# Designing a minibinder for a Clostridia helix-turn-helix domain-containing protein

Target sequence: MEIYERIKRLRKNTLHLSQTEFGQRLGVSRSVIANIELNVLARPDQKEPLYKLICKEFHVNYDWLISGKGQPFSEDLEEDEYVRATAEIDIKDPKARRAIIDYWHLTNEDKELFWKFMDRFAKKEQED

Starting binder sequence: GKEEAEAFIEKLAKGARETYEASGRKNVDKRVEFLREQFREIFELKPDPKRAMLLASIFFPFSMEYVRNN

Predicted starting complex, target first:
């Protein structure tokens, strides 16, 4: 699998972003994203900075993007997922953003009670 | 009062039913009833209805997101 094919799969299948949305996150136009995914950027100095920016913005392992070896995301996967999730919540889910703020403002007693109910709920749902 | 708490719980239960039905889950009636029982327990543990509603309002969206992703 080539680099440009991994970029397309990352954008479309893993992140579920349009070319426009992907470009907006990276500070480039949709046409730049389309060109990189079609492998039509001719200059190496145009490709490498964009690859590094993709890895930085989406917390993707550079060696995976370039060579296909290893995992696409770091060994600190939970921290990387947290950063991505909170960024998407800020943009796409104002109810979830409010819920996070409201949780943060709970007393320690109420935070513990919240997790008691969440744990009980999750266990019940697993009993399908 | 009690009627206000039950009205709030039923509003959340309607939203939960919609989420379960959209997810293709079986036994929706039983799952929604379990959630009603959880919400009632929150109101029993937190006599101040504003605090009970706050806790339920935080619990509801996270529990529904769990359903969507599992």
């Amino acid at each position: 699998m080539e680099i440009y094919e991994r970029i397309k799969r990352l954008r479309k299948n893993t992140l579920h972003l349009s070319q426009t949305e992907f470009g907006q996150r990276l500070g480039v136009s949709r046409s730049v994203i389309a060109n990189i995914e079609l492998n039509v950027l001719a200059r190496p100095d145009q490709k490498e900075p964009l690859y590094k920016l993709i890895c930085k913005e989406f917390h993707v392992n550079y060696d995976w993007l370039i060579s296909g070896k290893g995992q696409p995301f770091s060994e600190d996967l939970e921290e990387d997922e947290y950063v991505r999730a909170t960024a998407e919540i800020d943009i796409k889910d104002p109810k979830a953003r409010r819920a996070i703020i409201d949780y943060w403002h709970l007393t320690n007693e109420d935070k513990e009670l919240f997790w008691k109910f969440m744990d009980r709920f999750a266990k019940k749902e697993q009993e399908d | 009062g009690k009627e206000e708490a039950e009205a709030f719980i039923e509003k959340l239960a309607k939203g939960a039913r919609e989420t379960y039905e959209a997810s293709g889950r079986k036994n929706v009636d039983k799952r929604v009833e379990f959630l009603r029982e959880q919400f009632r327990e929150i109101f029993e543990l937190k006599p101040d209805p504003k605090r009970a509603m706050l806790l339920a309002s935080i619990f509801f969206p996270f529990s529904m997101e769990y359903v969507r992703n599992n």

All structures and binding outcomes here are computational estimates, and none has been measured.

## R25A/I42V/L45H

Is R25A/I42V/L45H predicted to bind at least as well as the starting design?

No, it falls far short. In the starting binder, loop residue R25 forms a salt bridge with target E125, while I42 and L45 in helix 2 cover target F117, with L45 also reaching L113. Alanine removes the charge, valine shortens a hydrophobic side chain, and histidine brings polarity to a greasy patch. The mutant cannot be placed reliably on the target, so its contacts are unknown. The starting design remains the current lead.

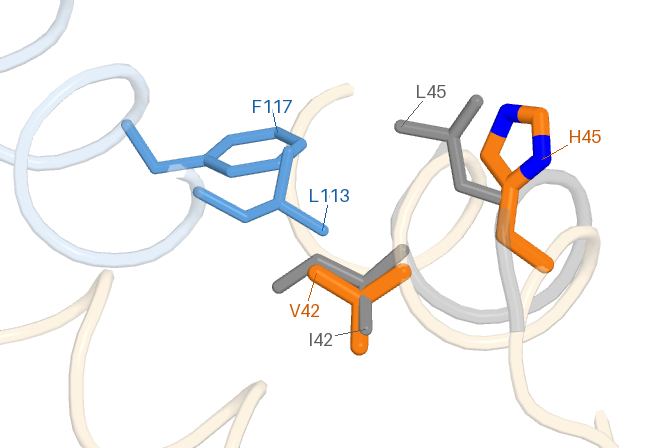
L45H and I42V laid onto the earlier design's pose near target L113 and F117, with old side chains gray, new ones orange and target residues blue. The close-ups each come from a single predicted structure, whose polar contacts are dashed; only those that persist from model to model count as bonds in the text.

## R25S/L54T

Is predicted binding better, worse or the same with R25S/L54T?

Worse, so both changes are discarded. Serine cannot keep the binder's salt bridge to target E125, and threonine offers less hydrophobic surface than L54, which lies in helix 3 against target D102 and L106. Either could matter, but no dependable model of the complex emerges.

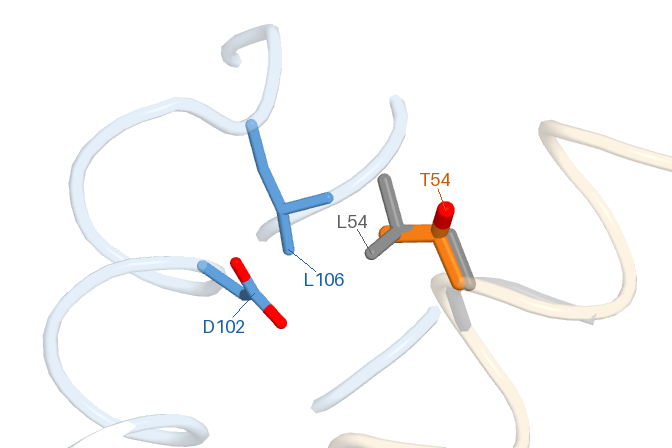
L54T beside target D102 and L106.

## R31F/Q38Y/Y66E

Would dropping R31F/Q38Y/Y66E mean missing a better predicted binder?

No, it can go, as modelled binding declines steeply. In binder helix 2, R31 pairs with target E125 and D128, and Q38 touches F117 and hydrogen-bonds to R120. In helix 3, Y66 rests against target F121, A122 and E125 and hydrogen-bonds to Q126. The mutant's placement is uncertain, but removing a positive charge and adding a negative one near E125 plausibly hurts, as might the bulk of Y38.

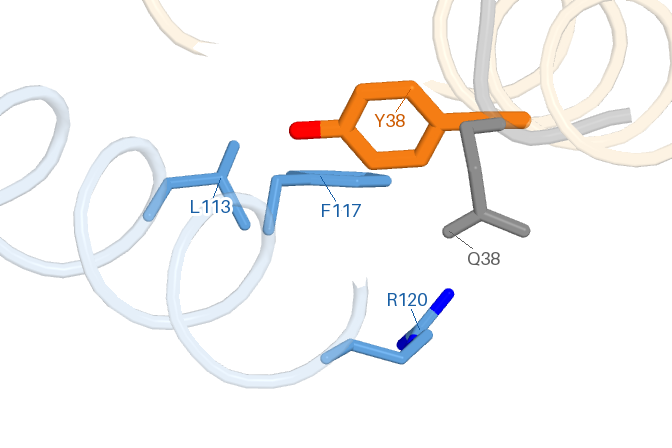
Q38Y laid onto the earlier design's pose, with target L113, F117 and R120.

## I42L/K46F/L54W

Does I42L/K46F/L54W weaken predicted binding?

Yes, greatly. Binder K46, in the loop after helix 2, touches target L113 and forms a salt bridge with D110, which phenylalanine cannot do. Tryptophan at 54 may crowd target D102 and L106, while leucine at 42 is a milder change beside F117. With no trustworthy bound structure, these remain guesses, and none of the changes is kept.

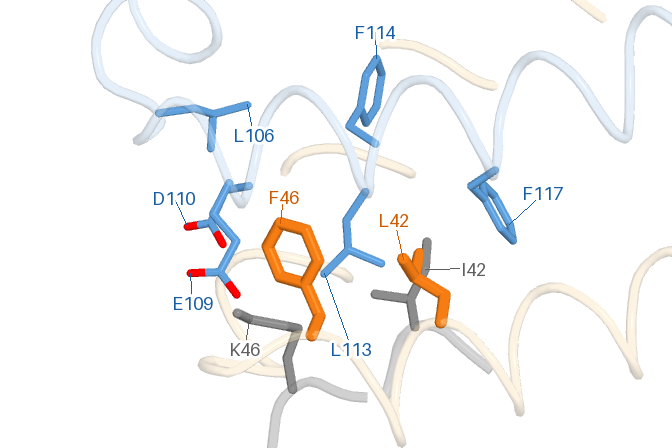
K46F and I42L with target L106, E109, D110, L113, F114 and F117.

## R31I/F59W

True or false: R31I/F59W makes a weaker predicted binder.

True, and by a wide margin, so it is set aside. Isoleucine gives up the salt bridges from binder R31 to target E125 and D128. Binder F59, in helix 3, sits among target F114, F117, M118 and F121, where a larger ring may be hard to fit. The mutant settles into no convincing position, and the two effects cannot be separated.

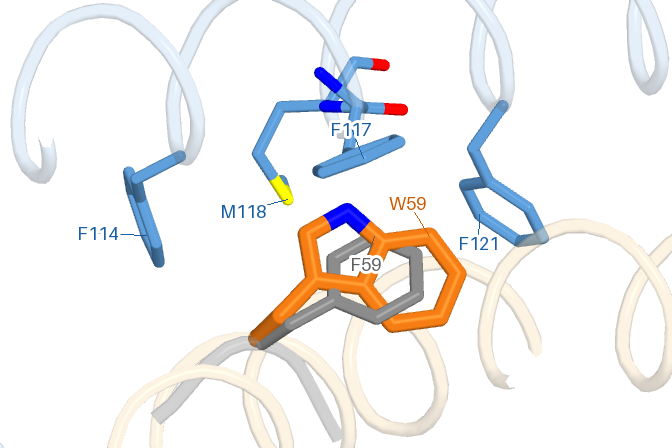
F59W among target F114, F117, M118 and F121.

## L45P/P61L

Is L45P/P61L expected to match or beat the current lead?

No, it is well behind. Proline tends to disrupt helices, and here it replaces binder L45, which covers target L113 and F117. Binder P61, in helix 3, only grazes target A99, so it has little contact to lose. That makes L45P the likelier culprit, though the complex is too uncertain to confirm it.

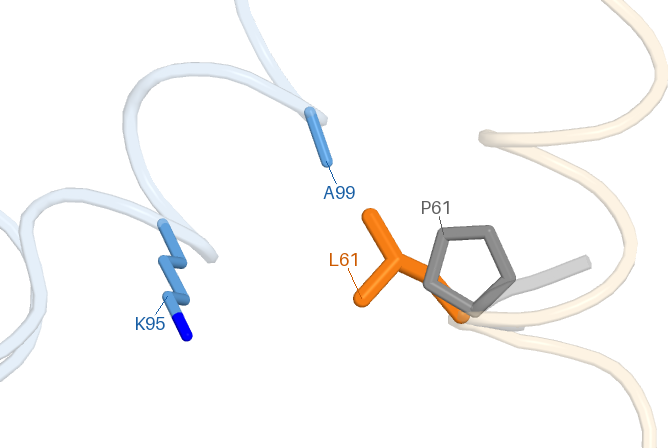
P61L near target K95 and A99.

## I58T

How does I58T compare with the current lead in predicted binding?

It is better, and becomes the current lead. Binder I58, in helix 3, touches target D102, Y103, L106 and F114, and threonine keeps all but D102. Elsewhere, binder K46 and R51 gain salt bridges to target E109, while L45 loses L113 and F59 loses F114. Threonine is branched like isoleucine but smaller and partly polar, which may suit a spot where hydrophobic surface meets an acidic residue.

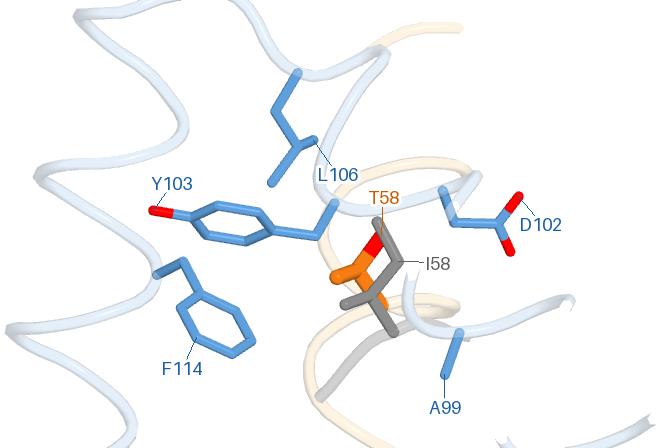
I58T with target A99, D102, Y103, L106 and F114.

## F34M/L55I

Would passing over F34M/L55I sacrifice a stronger predicted binder?

No, modelled binding declines, and the I58T design stays ahead. Binder F34, in helix 2, spans target R120, F121 and K124, whereas methionine reaches only K124. In helix 3, L55 nestles against target L106, L113 and F114, but isoleucine meets D110 instead. Binder Q38 also loses its hydrogen bond to R120. New contacts from binder L45 and K46 to L113, and from R31 to D128, apparently fail to repay the lost hydrophobic fit.

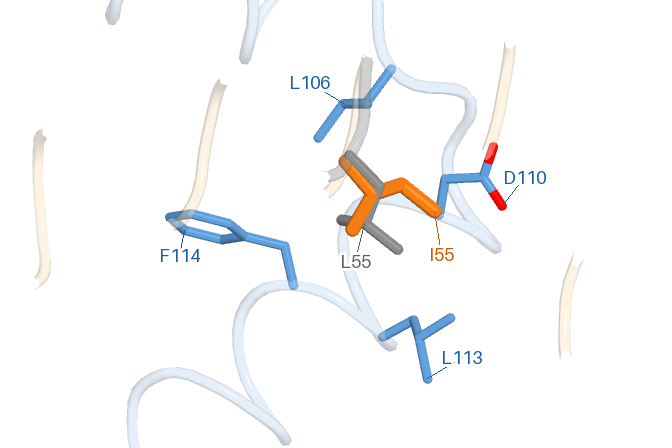
L55I with target L106, D110, L113 and F114.

## F59W

Does F59W on its own weaken predicted binding?

Yes, it does, so phenylalanine stays. Tryptophan keeps the contacts of binder F59 with target F117, M118 and F121 and adds F114, but binder F62 loses M118. The larger ring may get in its neighbour's way, so touching more of the target need not mean fitting it better.

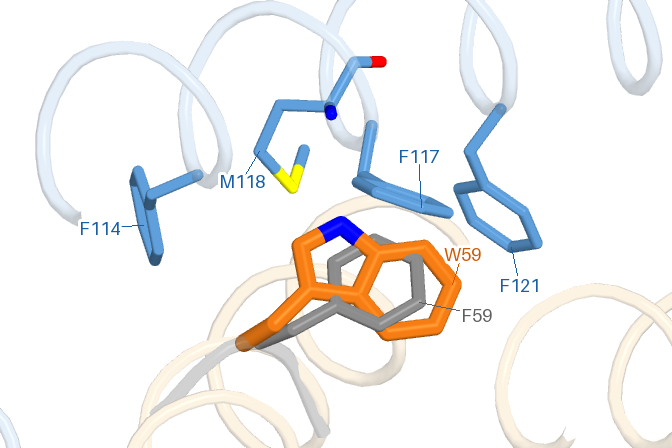
F59W with target F114, F117, M118 and F121.

## R25I/Y66I

True or false: R25I/Y66I is expected to weaken binding.

True, and severely, so neither change is carried forward. Both binder positions face target E125. Isoleucine at 25 cannot form a salt bridge, and at 66 it lacks both the flat ring that lies over target F121 and A122 and the hydroxyl available to Q126. Where the mutant would sit is unresolved, leaving each change's share unknown.

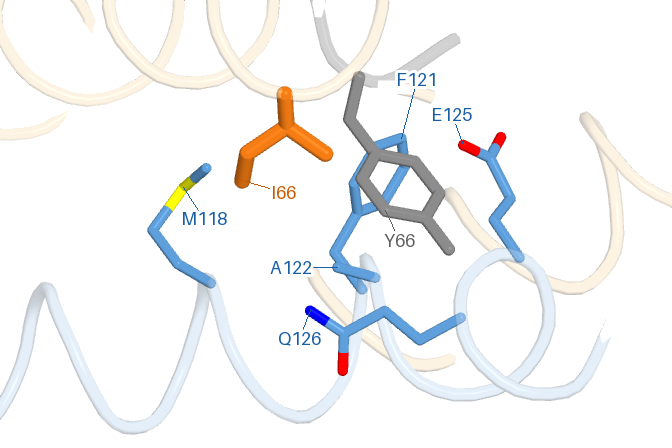
Y66I with target M118, F121, A122, E125 and Q126.

## I42M/K46Q

Does I42M/K46Q reach the current lead's level of predicted binding?

Yes, and surpasses it, so both changes join I58T in the current lead. Binder M42 touches target F117 as isoleucine does, while Q46 replaces lysine's salt bridges to E109 and D110 with a hydrogen bond to D110. Binder L45 regains L113, R31 pairs with D128 and R51 hydrogen-bonds to T107, although F34 loses F121. Flexible methionine may settle better against the aromatic ring, and a neutral polar partner may be enough for D110, but neither change is tested alone.

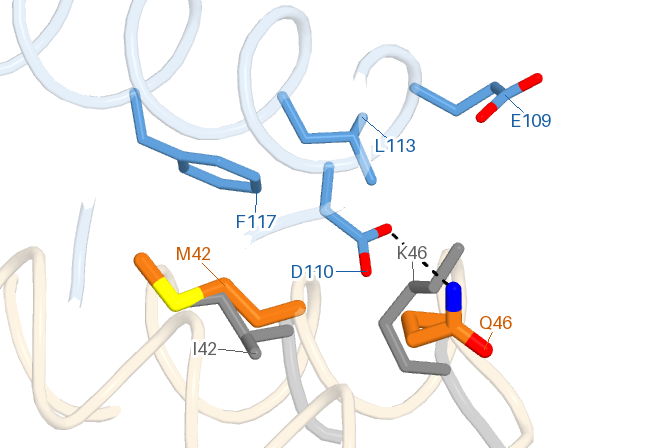
K46Q and I42M with target E109, D110, L113 and F117.

## R51M/F59S/Y66L

Is R51M/F59S/Y66L a better, worse or equal binder in the predictions?

Far worse, and it is discarded. Methionine removes the charged group with which binder R51, in helix 3, engages target T107 and D110. Serine probably leaves a gap among target F114, F117, M118 and F121, and leucine takes away the ring at binder position 66. No credible bound arrangement is found to show which loss matters most.

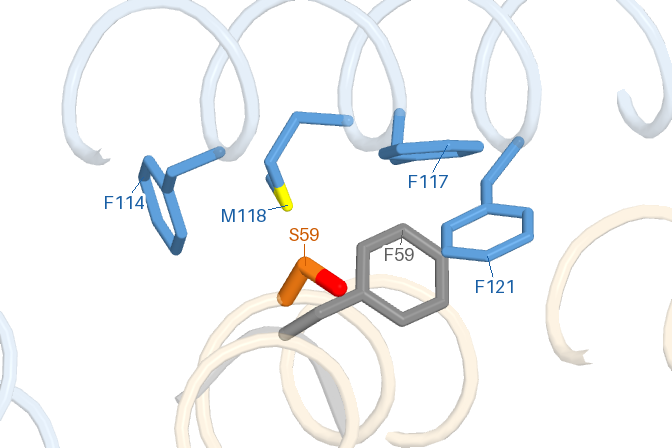
F59S with target F114, F117, M118 and F121.

## R51K

Would leaving out R51K mean overlooking a better predicted binder?

No, it is expected to bind about the same, and arginine stays. Binder R51 hydrogen-bonds to target T107 and forms a salt bridge with D110, whereas lysine only brushes them. Binder L55 meanwhile gains target L106. Perhaps that compensates, or a positive charge nearby is enough without arginine's precise bonds.

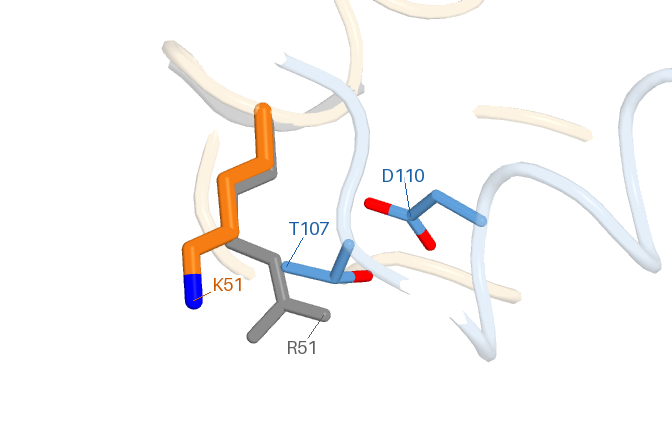
R51K near target T107 and D110.

## E41F/F59A

Does E41F/F59A reduce the computed strength of binding?

Yes, sharply, and the current lead holds. Binder E41, in helix 2, touches target F117 and forms a salt bridge with R120, but phenylalanine merely leans on R120. Alanine at 59 keeps target F114 and F117 while losing M118 and F121. Elsewhere, binder F34 loses R120 and L45 loses F117, as F39 gains F117 and L55 gains L106. A broken charge pair and a hollow in the hydrophobic centre could both contribute.

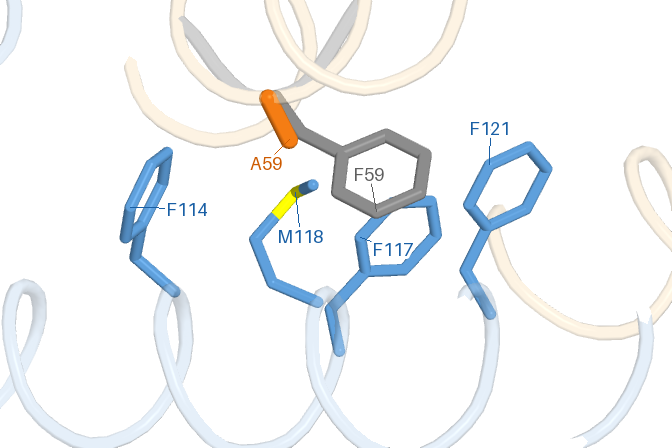
F59A with target F114, F117, M118 and F121.

## T58N

True or false: T58N lowers predicted binding.

True, so threonine is retained. In the current lead, binder T58 touches target D102, Y103, L106 and F114, and so does asparagine. The losses lie elsewhere, with binder L54 leaving D102 and H105 and R31 parting from D128. The contacts at 58 do not explain the decline, though asparagine may be too polar, or poorly shaped, for this partly hydrophobic spot.

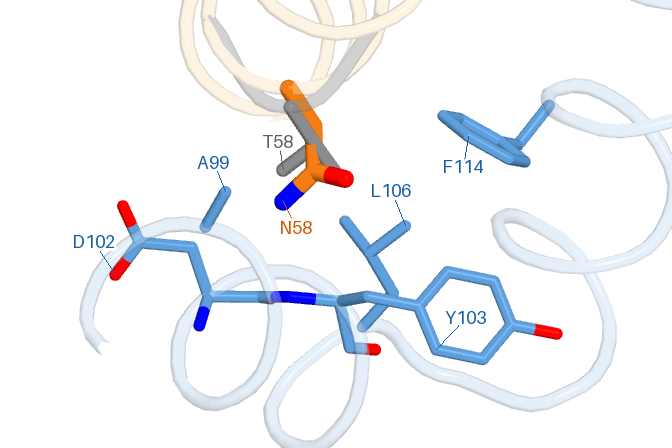
T58N with target A99, D102, Y103, L106 and F114.

## S23Y/R25K/P61F

Is S23Y/R25K/P61F predicted to be at least the equal of the current lead?

Yes, it is better, and all three changes are kept. Binder position 23, in helix 1, makes no lasting target contact with either side chain. K25 makes none either, so the R25 salt bridge to E125 appears dispensable in this setting. Binder P61 touches only target A99, while phenylalanine extends across K95, A96 and A99. Binder R31 loses D128 and T58 loses D102.

The added coverage at 61, perhaps with a more regular helix once proline is gone, is the most visible explanation, though no mutant isolates it. The failure of P61L is no contradiction, since that change comes paired with L45P.

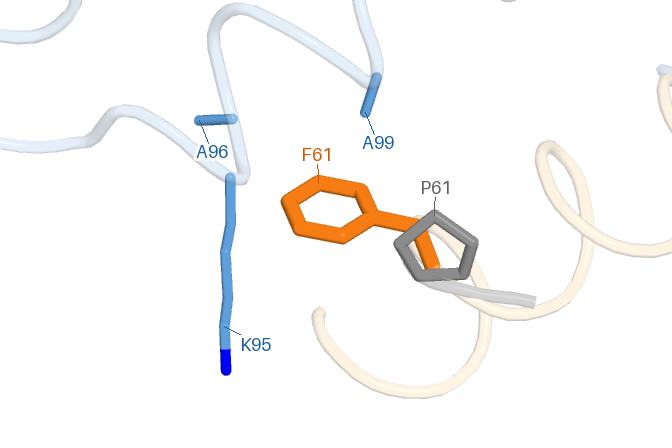
P61F with target K95, A96 and A99.

## The final design

The best design overall carries S23Y/R25K/I42M/K46Q/I58T/P61F. Its interface is modelled with confidence, and it is predicted to bind far better than the starting design.

Final binder sequence: GKEEAEAFIEKLAKGARETYEAYGKKNVDKRVEFLREQFREMFELQPDPKRAMLLASTFFFFSMEYVRNN

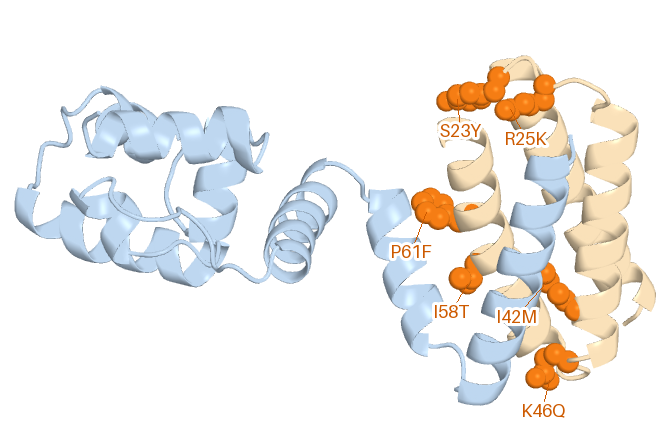
The whole final complex, with the target pale blue, the binder pale orange and side chains that differ from the start as orange spheres.

## What this target wants from a binder

The predictions favor close hydrophobic coverage of target L113, F114, F117, M118 and F121. Binder F34, L35, M42 and L45 supply it from helix 2, and L55, F59, F62, Y66 and V67 from helix 3. Phenylalanine is the best side chain tried at 59, where tryptophan fares worse and smaller residues appear only in much weaker predicted binders.

Toward the edge, the predictions favor small, partly polar threonine at binder position 58 over isoleucine or asparagine. The best design also has leucine at 54 against target L106 and an aromatic ring at 61 across K95, A96 and A99. Around this core, binder R31 pairs with target E125, Q38 and E41 engage R120, and Q46 hydrogen-bonds to D110. Arginine and lysine do about equally well at binder position 51, near D110.

The apparent risks are proline or histidine at binder position 45, loss of the rings at 34 or 66, and hydrophobic replacements for R31, E41 or the polar residue at 46. These warnings come from combined changes, so they are less certain than the predicted preferences at 51, 58 and 59.